Antibody Fv variants against a Shewanella DUF2750 domain-containing protein

The starting design is an antibody Fv that sits across strands, loops and a helix of its target, a DUF2750 domain-containing protein from Shewanella.

Target sequence: MSMMSQVAAFCREVYKTKLLWTIEFEDESLLQWFEEDGSQVLPFWSSESRVTKVIELLKDFDSGVPTSIELDEFEAEWVLDLVASNIRIGPNWTGENLSGTTFEANEMIRRIYRQGKQTSKNT

Starting design: VH: QVQLVQSGAEVKKPGASVKVSCKAFGYWFTLYPIHWVRQAPGQGLEWVGWIMPSQGVTRYAQKFQGRVTMTRDTSISTAYMELSRLRSDDTAVYYCARQNQKLGNALDSWGQGTMVTVSS VL: DIQMTQSPSSVSASVGDRVTIACQASQYIYYWLNWYQQRPGKAPQLLIYKASTLQSGVPSRFSGSGSGTDFTLTINSLQPEDFATYYCQQSSSYVLTFGGGTKLEIK

In silico complex, binder last:
Amino acid sequence: MSMMSQVAAFCREVYKTKLLWTIEFEDESLLQWFEEDGSQVLPFWSSESRVTKVIELLKDFDSGVPTSIELDEFEAEWVLDLVASNIRIGPNWTGENLSGTTFEANEMIRRIYRQGKQTSKNT
Amino acid sequence: QVQLVQSGAEVKKPGASVKVSCKAFGYWFTLYPIHWVRQAPGQGLEWVGWIMPSQGVTRYAQKFQGRVTMTRDTSISTAYMELSRLRSDDTAVYYCARQNQKLGNALDSWGQGTMVTVSS
Amino acid sequence: DIQMTQSPSSVSASVGDRVTIACQASQYIYYWLNWYQQRPGKAPQLLIYKASTLQSGVPSRFSGSGSGTDFTLTINSLQPEDFATYYCQQSSSYVLTFGGGTKLEIK
């Protein structure tokens, strides 16, 4: 329930703001994360404040700053590469171990639009 | 600029263990996976495994599972590969290499290699 | 694991020649294919990443092409320093695999 609440919040907020957030380091590299089985995940957050909390929690990220990617840029320029390299999306991950649900990149996009449209209709 | 410096050559007897070090310079050590790749004399490149220094997460090639351990010490920007129960066919040059996501996940910087010789 | 097949295993050529080296993946890897050059007694060096993008400092006589399963490295107008062994390597999965190598020898 709460994990699905974080995913639902990610989709609503990204649809509304048209921004995905992650961490950028001094050398302009972006945050990479690996599951215990060695598979790669890119965590994204739906707001700057969520990223700021993650950076404060994890000392290895001290040199990182929040950075945003426009949703249309993500769709047009990122999704193909992520699918091609079998990299999944981790939306709004939290905690000291930085974990949560993962989605294939195309599925993440579908959920953003589906969830965001439903919320917009109800407001 | 980016540089990986490995420990010196080792000569070992069968059944022993070896631990090779790889010290990183010129970049944020914790942000990039380190791979280990070996090359037996006159042979091609063989992937051994990788470690993500920030997490300590590792993955090993199946043939080395149970014999290899990869670790790191982030305070000195150093990765380690330990191979146990050595056999003569473990004789090889062992390389560490940095994986760079911005360059197609390629290994964009390599250590100079560490010769490990296993002989009786 | 994704198996990478390189051909030929060796090639003999002269300075000024054009050489092509083929690499084939056992499954679809899109463009996640990298090329390395290894001179005798030296560590490998990244030459091309993402099938066709030259690493910084690599001469323009090197080019890469292909996608999916079939890839080619081309060296136009061979120079003396190009006589080395070349490896392809897939980065489509978290388990890396290399081709068997192609040794380029002076004729």

All structures, and all verdicts on whether binding goes up, goes down or holds, are computed rather than measured. Numbering is sequential along each chain.

Heavy P33, W50, M52 and Q55 gather around target F34, while heavy Y32 and K102 hydrogen-bond to target D27. Light Y30, Y31 and W32 cover the target helix around D81 and A84, and light K50 forms a salt bridge with D81. This design is the first baseline.

1. What comes of S to M at position 54 together with R to L at position 59, in heavy CDR2? Result: Predicted affinity rises, and both mutations enter the baseline. The serine only grazes target D60, whereas the longer methionine rests against D60 and F61. Leucine gives up arginine's hydrogen bond to the target D37 backbone. Elsewhere, heavy K102 meets target S29 and light S92 hydrogen-bonds to the target A84 backbone. Added nonpolar contact may help, but neither mutation can be credited alone.

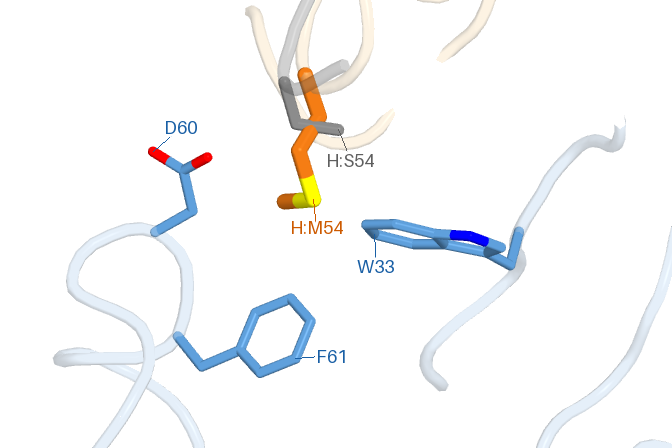
Heavy S to M at position 54, with the old side chain gray, the new one orange, and target W33, D60 and F61 blue. Dashes in these pictures mark polar contacts in a single prediction; the text goes by what most predictions agree on, which may be fewer bonds.

2. How does the design respond to Q to A at position 55 plus V to T at position 57, in heavy CDR2? Result: Predicted affinity falls sharply, and the baseline stands. Both original residues lie against target F34, and the glutamine also contacts target W33 and hydrogen-bonds to the F34 backbone. Alanine's side chain cannot make that bond, a plausible cost, but the variant cannot be placed reliably and the two effects are not separated.

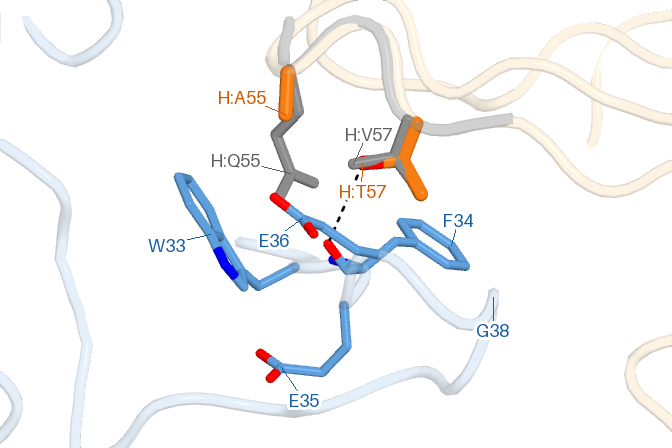
Heavy Q to A at position 55 and V to T at position 57, with target W33, F34, E35 and E36.

3. What does Y to L at position 32 do in heavy CDR1? Result: This design is a poorer predicted binder and is set aside. Tyrosine hydrogen-bonds to target D27, while leucine merely brushes D27, S29 and Q32. Heavy W28 also loses contact with D27. The looser hold there seems to outweigh a new hydrogen bond from heavy Q101 to the target L30 backbone and a salt bridge from heavy K102 to target E28.

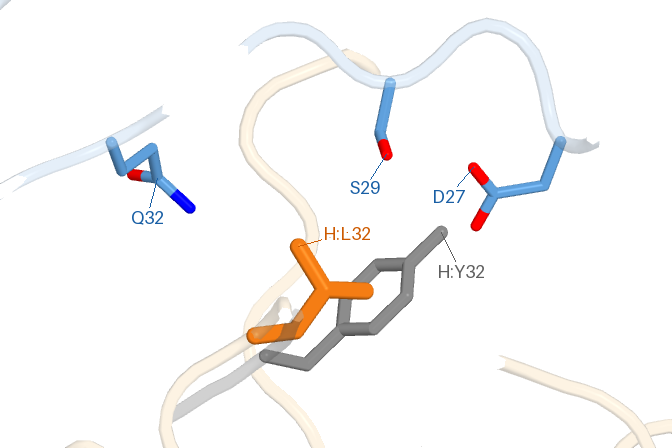
Heavy Y to L at position 32, with target D27, S29 and Q32.

4. What if heavy CDR2 takes Q to G at position 55 and L to K at position 59? Result: The pair is predicted to impair binding severely and is not kept. No reliable arrangement emerges. Glycine removes the side chain lying against target W33 and F34, while lysine replaces a leucine that hardly reaches target D37. Both designs lacking heavy Q55 fare badly, which suggests it matters, though it is never changed alone.

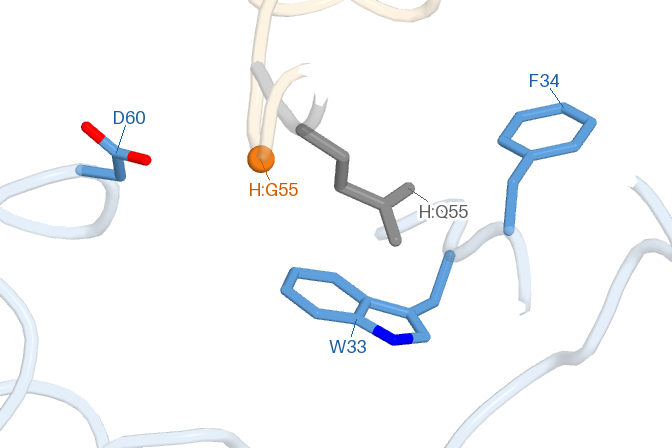
Heavy Q to G at position 55, with target W33, F34 and D60.

5. How does Q to L at position 101, in heavy CDR3, fare? Result: It is expected to enhance affinity and joins the baseline. Glutamine rests on target Q32, whereas leucine sits lightly among target Q32, Q40, L42 and I87. Heavy N105 gains a hydrogen bond to target Q40, although light Y94 loses contacts with target Q40 and N86. A nonpolar side chain may suit the hydrophobic L42 and I87 better.

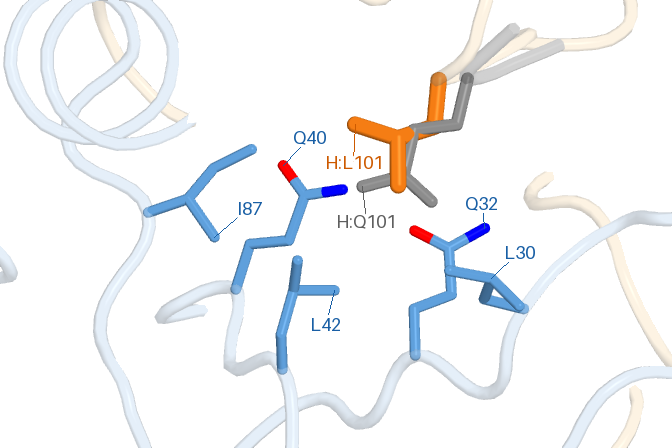
Heavy Q to L at position 101, with target Q32, Q40, L42 and I87.

6. What follows from M to F at position 52, in heavy CDR2? Result: Predicted affinity is about the same, so methionine stays. Both side chains press on target F34, and phenylalanine also reaches target Q32. Either hydrophobic group appears sufficient.

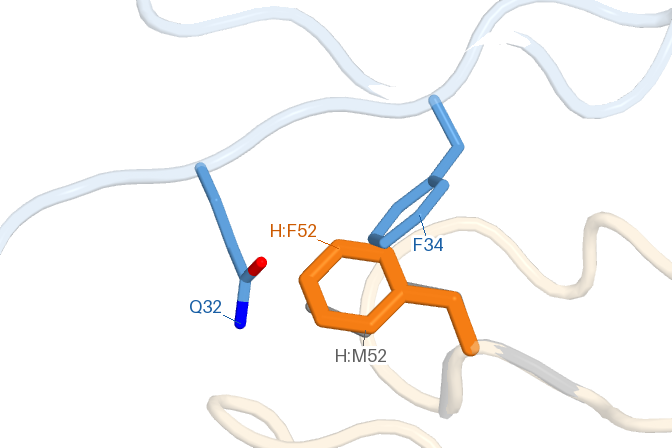
Heavy M to F at position 52, with target Q32 and F34.

7. What is the effect of N to R at position 105, in heavy CDR3? Result: Predicted affinity is much lower, and asparagine is retained. Arginine still hydrogen-bonds to target Q40 and adds a bond to the target S85 backbone. Light W32 replaces light S92 in bonding to the target A84 backbone, and light Y31 leaves target L80. These contacts do not explain so large a drop, though a long, charged side chain may be hard to accommodate.

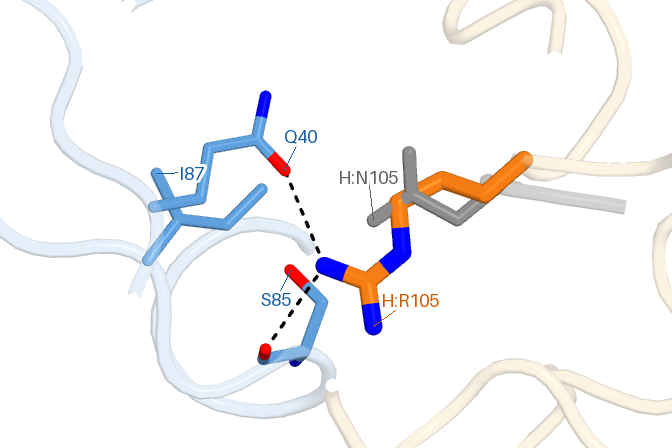
Heavy N to R at position 105, with target Q40, S85 and I87.

8. What happens with L to Y at position 101, in heavy CDR3? Result: The mutation is expected to reduce affinity, so leucine remains. In place of leucine's light contacts, tyrosine leans on target Q32 and hydrogen-bonds to the target L30 backbone. Light W32 gains a bond to the target A84 backbone, while light Y31 loses target L80. Since leucine outranks both glutamine and tyrosine, the site probably prefers a moderately sized nonpolar group.

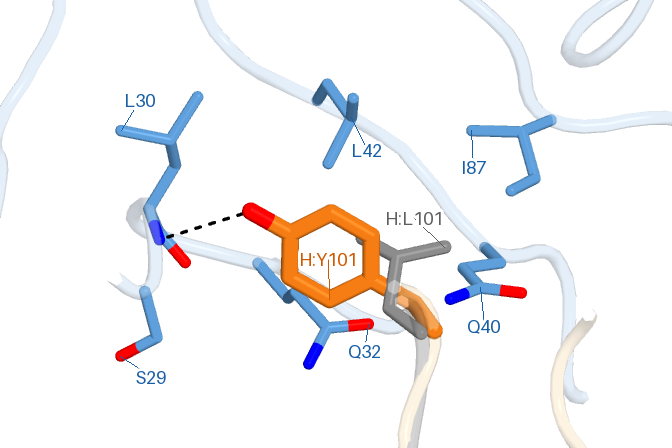
Heavy L to Y at position 101, with target L30, Q32, Q40, L42 and I87.

9. What does Y to F at position 30 do in light CDR1? Result: Predicted binding holds steady, and the baseline is unchanged. Either ring lies against A84 in the target helix, so the hydroxyl seems dispensable.

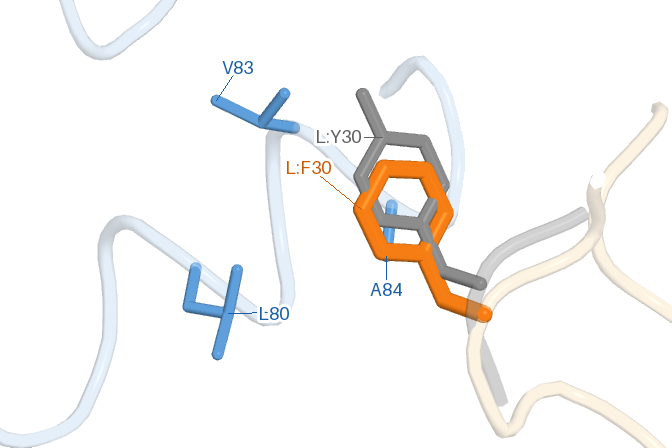
Light Y to F at position 30, with target L80, V83 and A84.

10. How does the design respond to V to I at position 57, in heavy CDR2? Result: Predicted affinity hardly moves, and valine is kept. Valine skims target F34, E35 and E36, while the larger isoleucine settles against E35 and E36. Extra hydrocarbon beside these acidic residues apparently adds little.

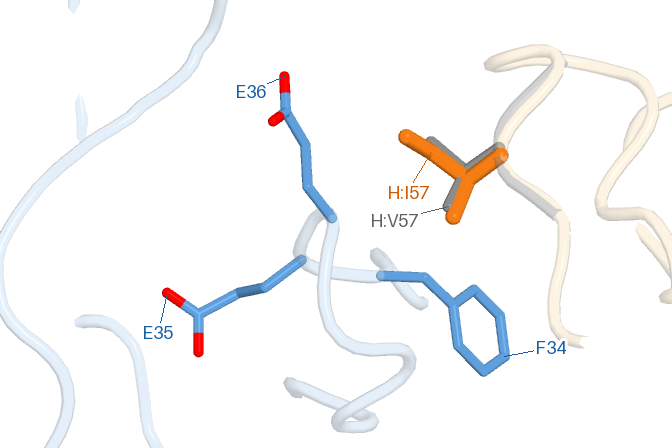
Heavy V to I at position 57, with target F34, E35 and E36.

11. What comes of W to Y at position 50, in heavy CDR2? Result: The design is a comparable predicted binder, so tryptophan stays. Tryptophan covers target F34 and G38. Tyrosine keeps the F34 contact and hydrogen-bonds to the G38 backbone, while heavy L59 comes against G38. The two arrangements seem an even trade.

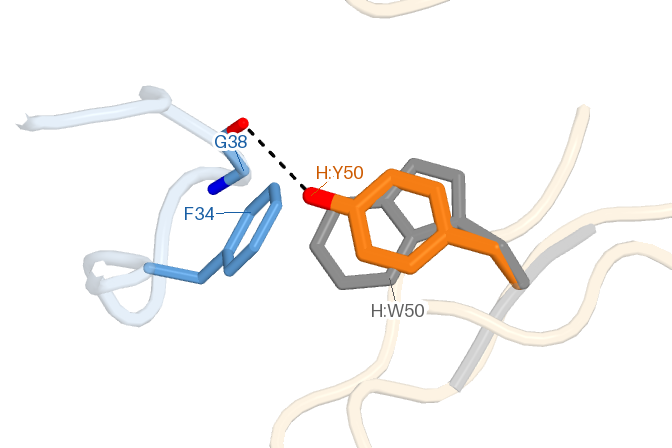
Heavy W to Y at position 50, with target F34 and G38.

12. How does W to V at position 32, in light CDR1, fare? Result: It is predicted to improve binding and is carried into the baseline. Tryptophan spans target D81, A84 and S85. Valine contacts only A84, but light Y30 now reaches target V83. The smaller side chain may let the loop settle more comfortably on the helix.

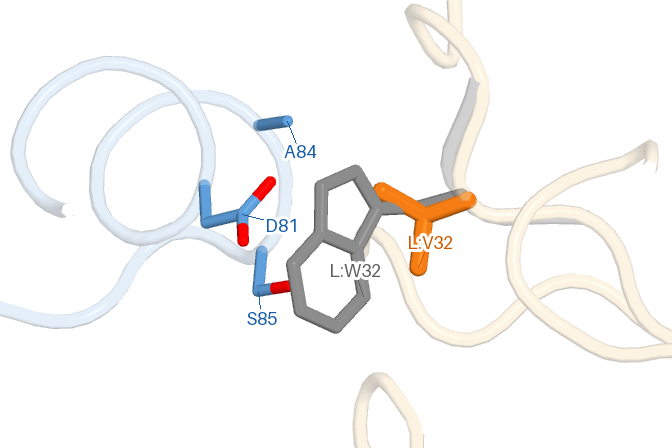
Light W to V at position 32, with target D81, A84 and S85.

13. What is the effect of Y to S at position 94, in light CDR3? Result: Predicted affinity is essentially unchanged, and tyrosine remains. Tyrosine lies along target G38, S39, Q40 and N86 and hydrogen-bonds to the N86 backbone, whereas serine just grazes G38. The contacts do not explain why this loss is tolerated.

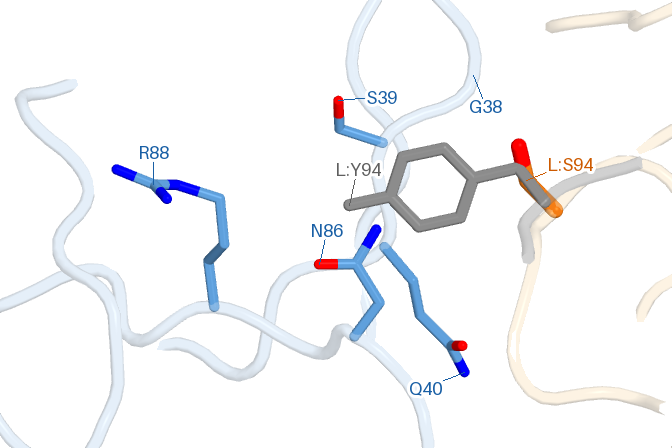
Light Y to S at position 94, with target G38, S39, Q40 and N86.

14. What happens with Y to N at position 94, in light CDR3? Result: Predicted binding stays level, and the baseline holds. Asparagine exchanges tyrosine's broad contact for a hydrogen bond to the target G38 backbone. Together with serine, it suggests that the ring contributes less than its footprint implies.

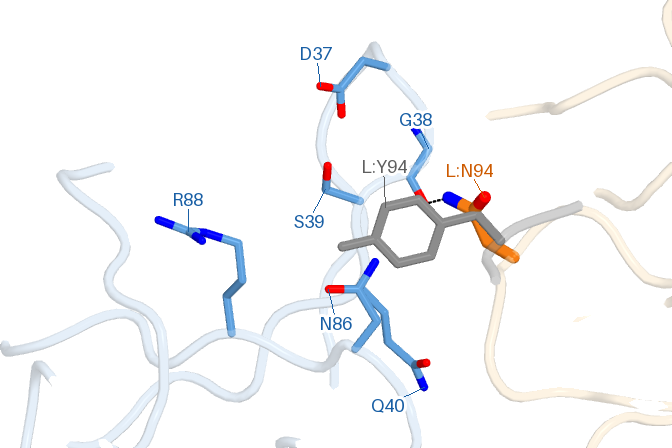
Light Y to N at position 94, with target G38, S39, Q40 and N86.

The best design overall carries heavy S to M at position 54, R to L at position 59 and Q to L at position 101, plus light W to V at position 32. Its predicted affinity is far higher than the starting design's, and its interface is modelled with confidence.

Final design: VH: QVQLVQSGAEVKKPGASVKVSCKAFGYWFTLYPIHWVRQAPGQGLEWVGWIMPMQGVTLYAQKFQGRVTMTRDTSISTAYMELSRLRSDDTAVYYCARQNLKLGNALDSWGQGTMVTVSS VL: DIQMTQSPSSVSASVGDRVTIACQASQYIYYVLNWYQQRPGKAPQLLIYKASTLQSGVPSRFSGSGSGTDFTLTINSLQPEDFATYYCQQSSSYVLTFGGGTKLEIK

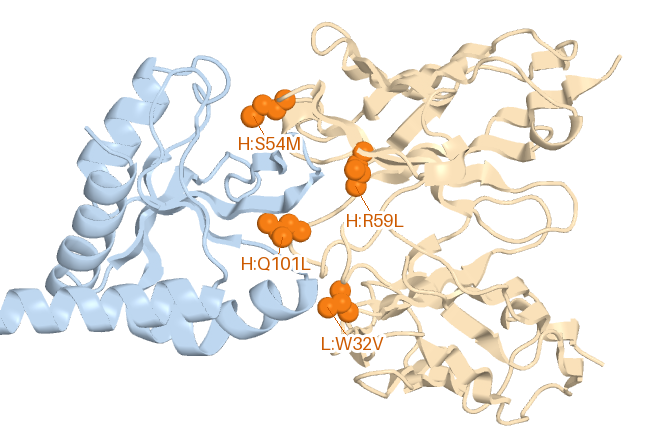
The whole final complex, with the target pale blue, the binder pale orange, and side chains that differ from the start as orange spheres.

What does this target want from a binder? Around target F34, the predictions favor an aromatic ring at heavy 50, a hydrophobic group at heavy 52 and, judging from paired mutations, glutamine at heavy 55. Heavy M54 and L59 are favored as a pair. They also favor a hydrogen-bonding tyrosine at heavy 32 for target D27, leucine at heavy 101, and a compact asparagine at heavy 105 for target Q40. On the target helix, they favor valine at light 32 and accept either tyrosine or phenylalanine at light 30. Light Y31 and K50 engage target D81 but are never varied, while light 94 tolerates small polar residues.

The predictions argue against leucine at heavy 32 and against combinations that shrink heavy Q55. They also disfavor bulky residues at heavy 101, heavy 105 and light 32, even when those residues make additional contacts.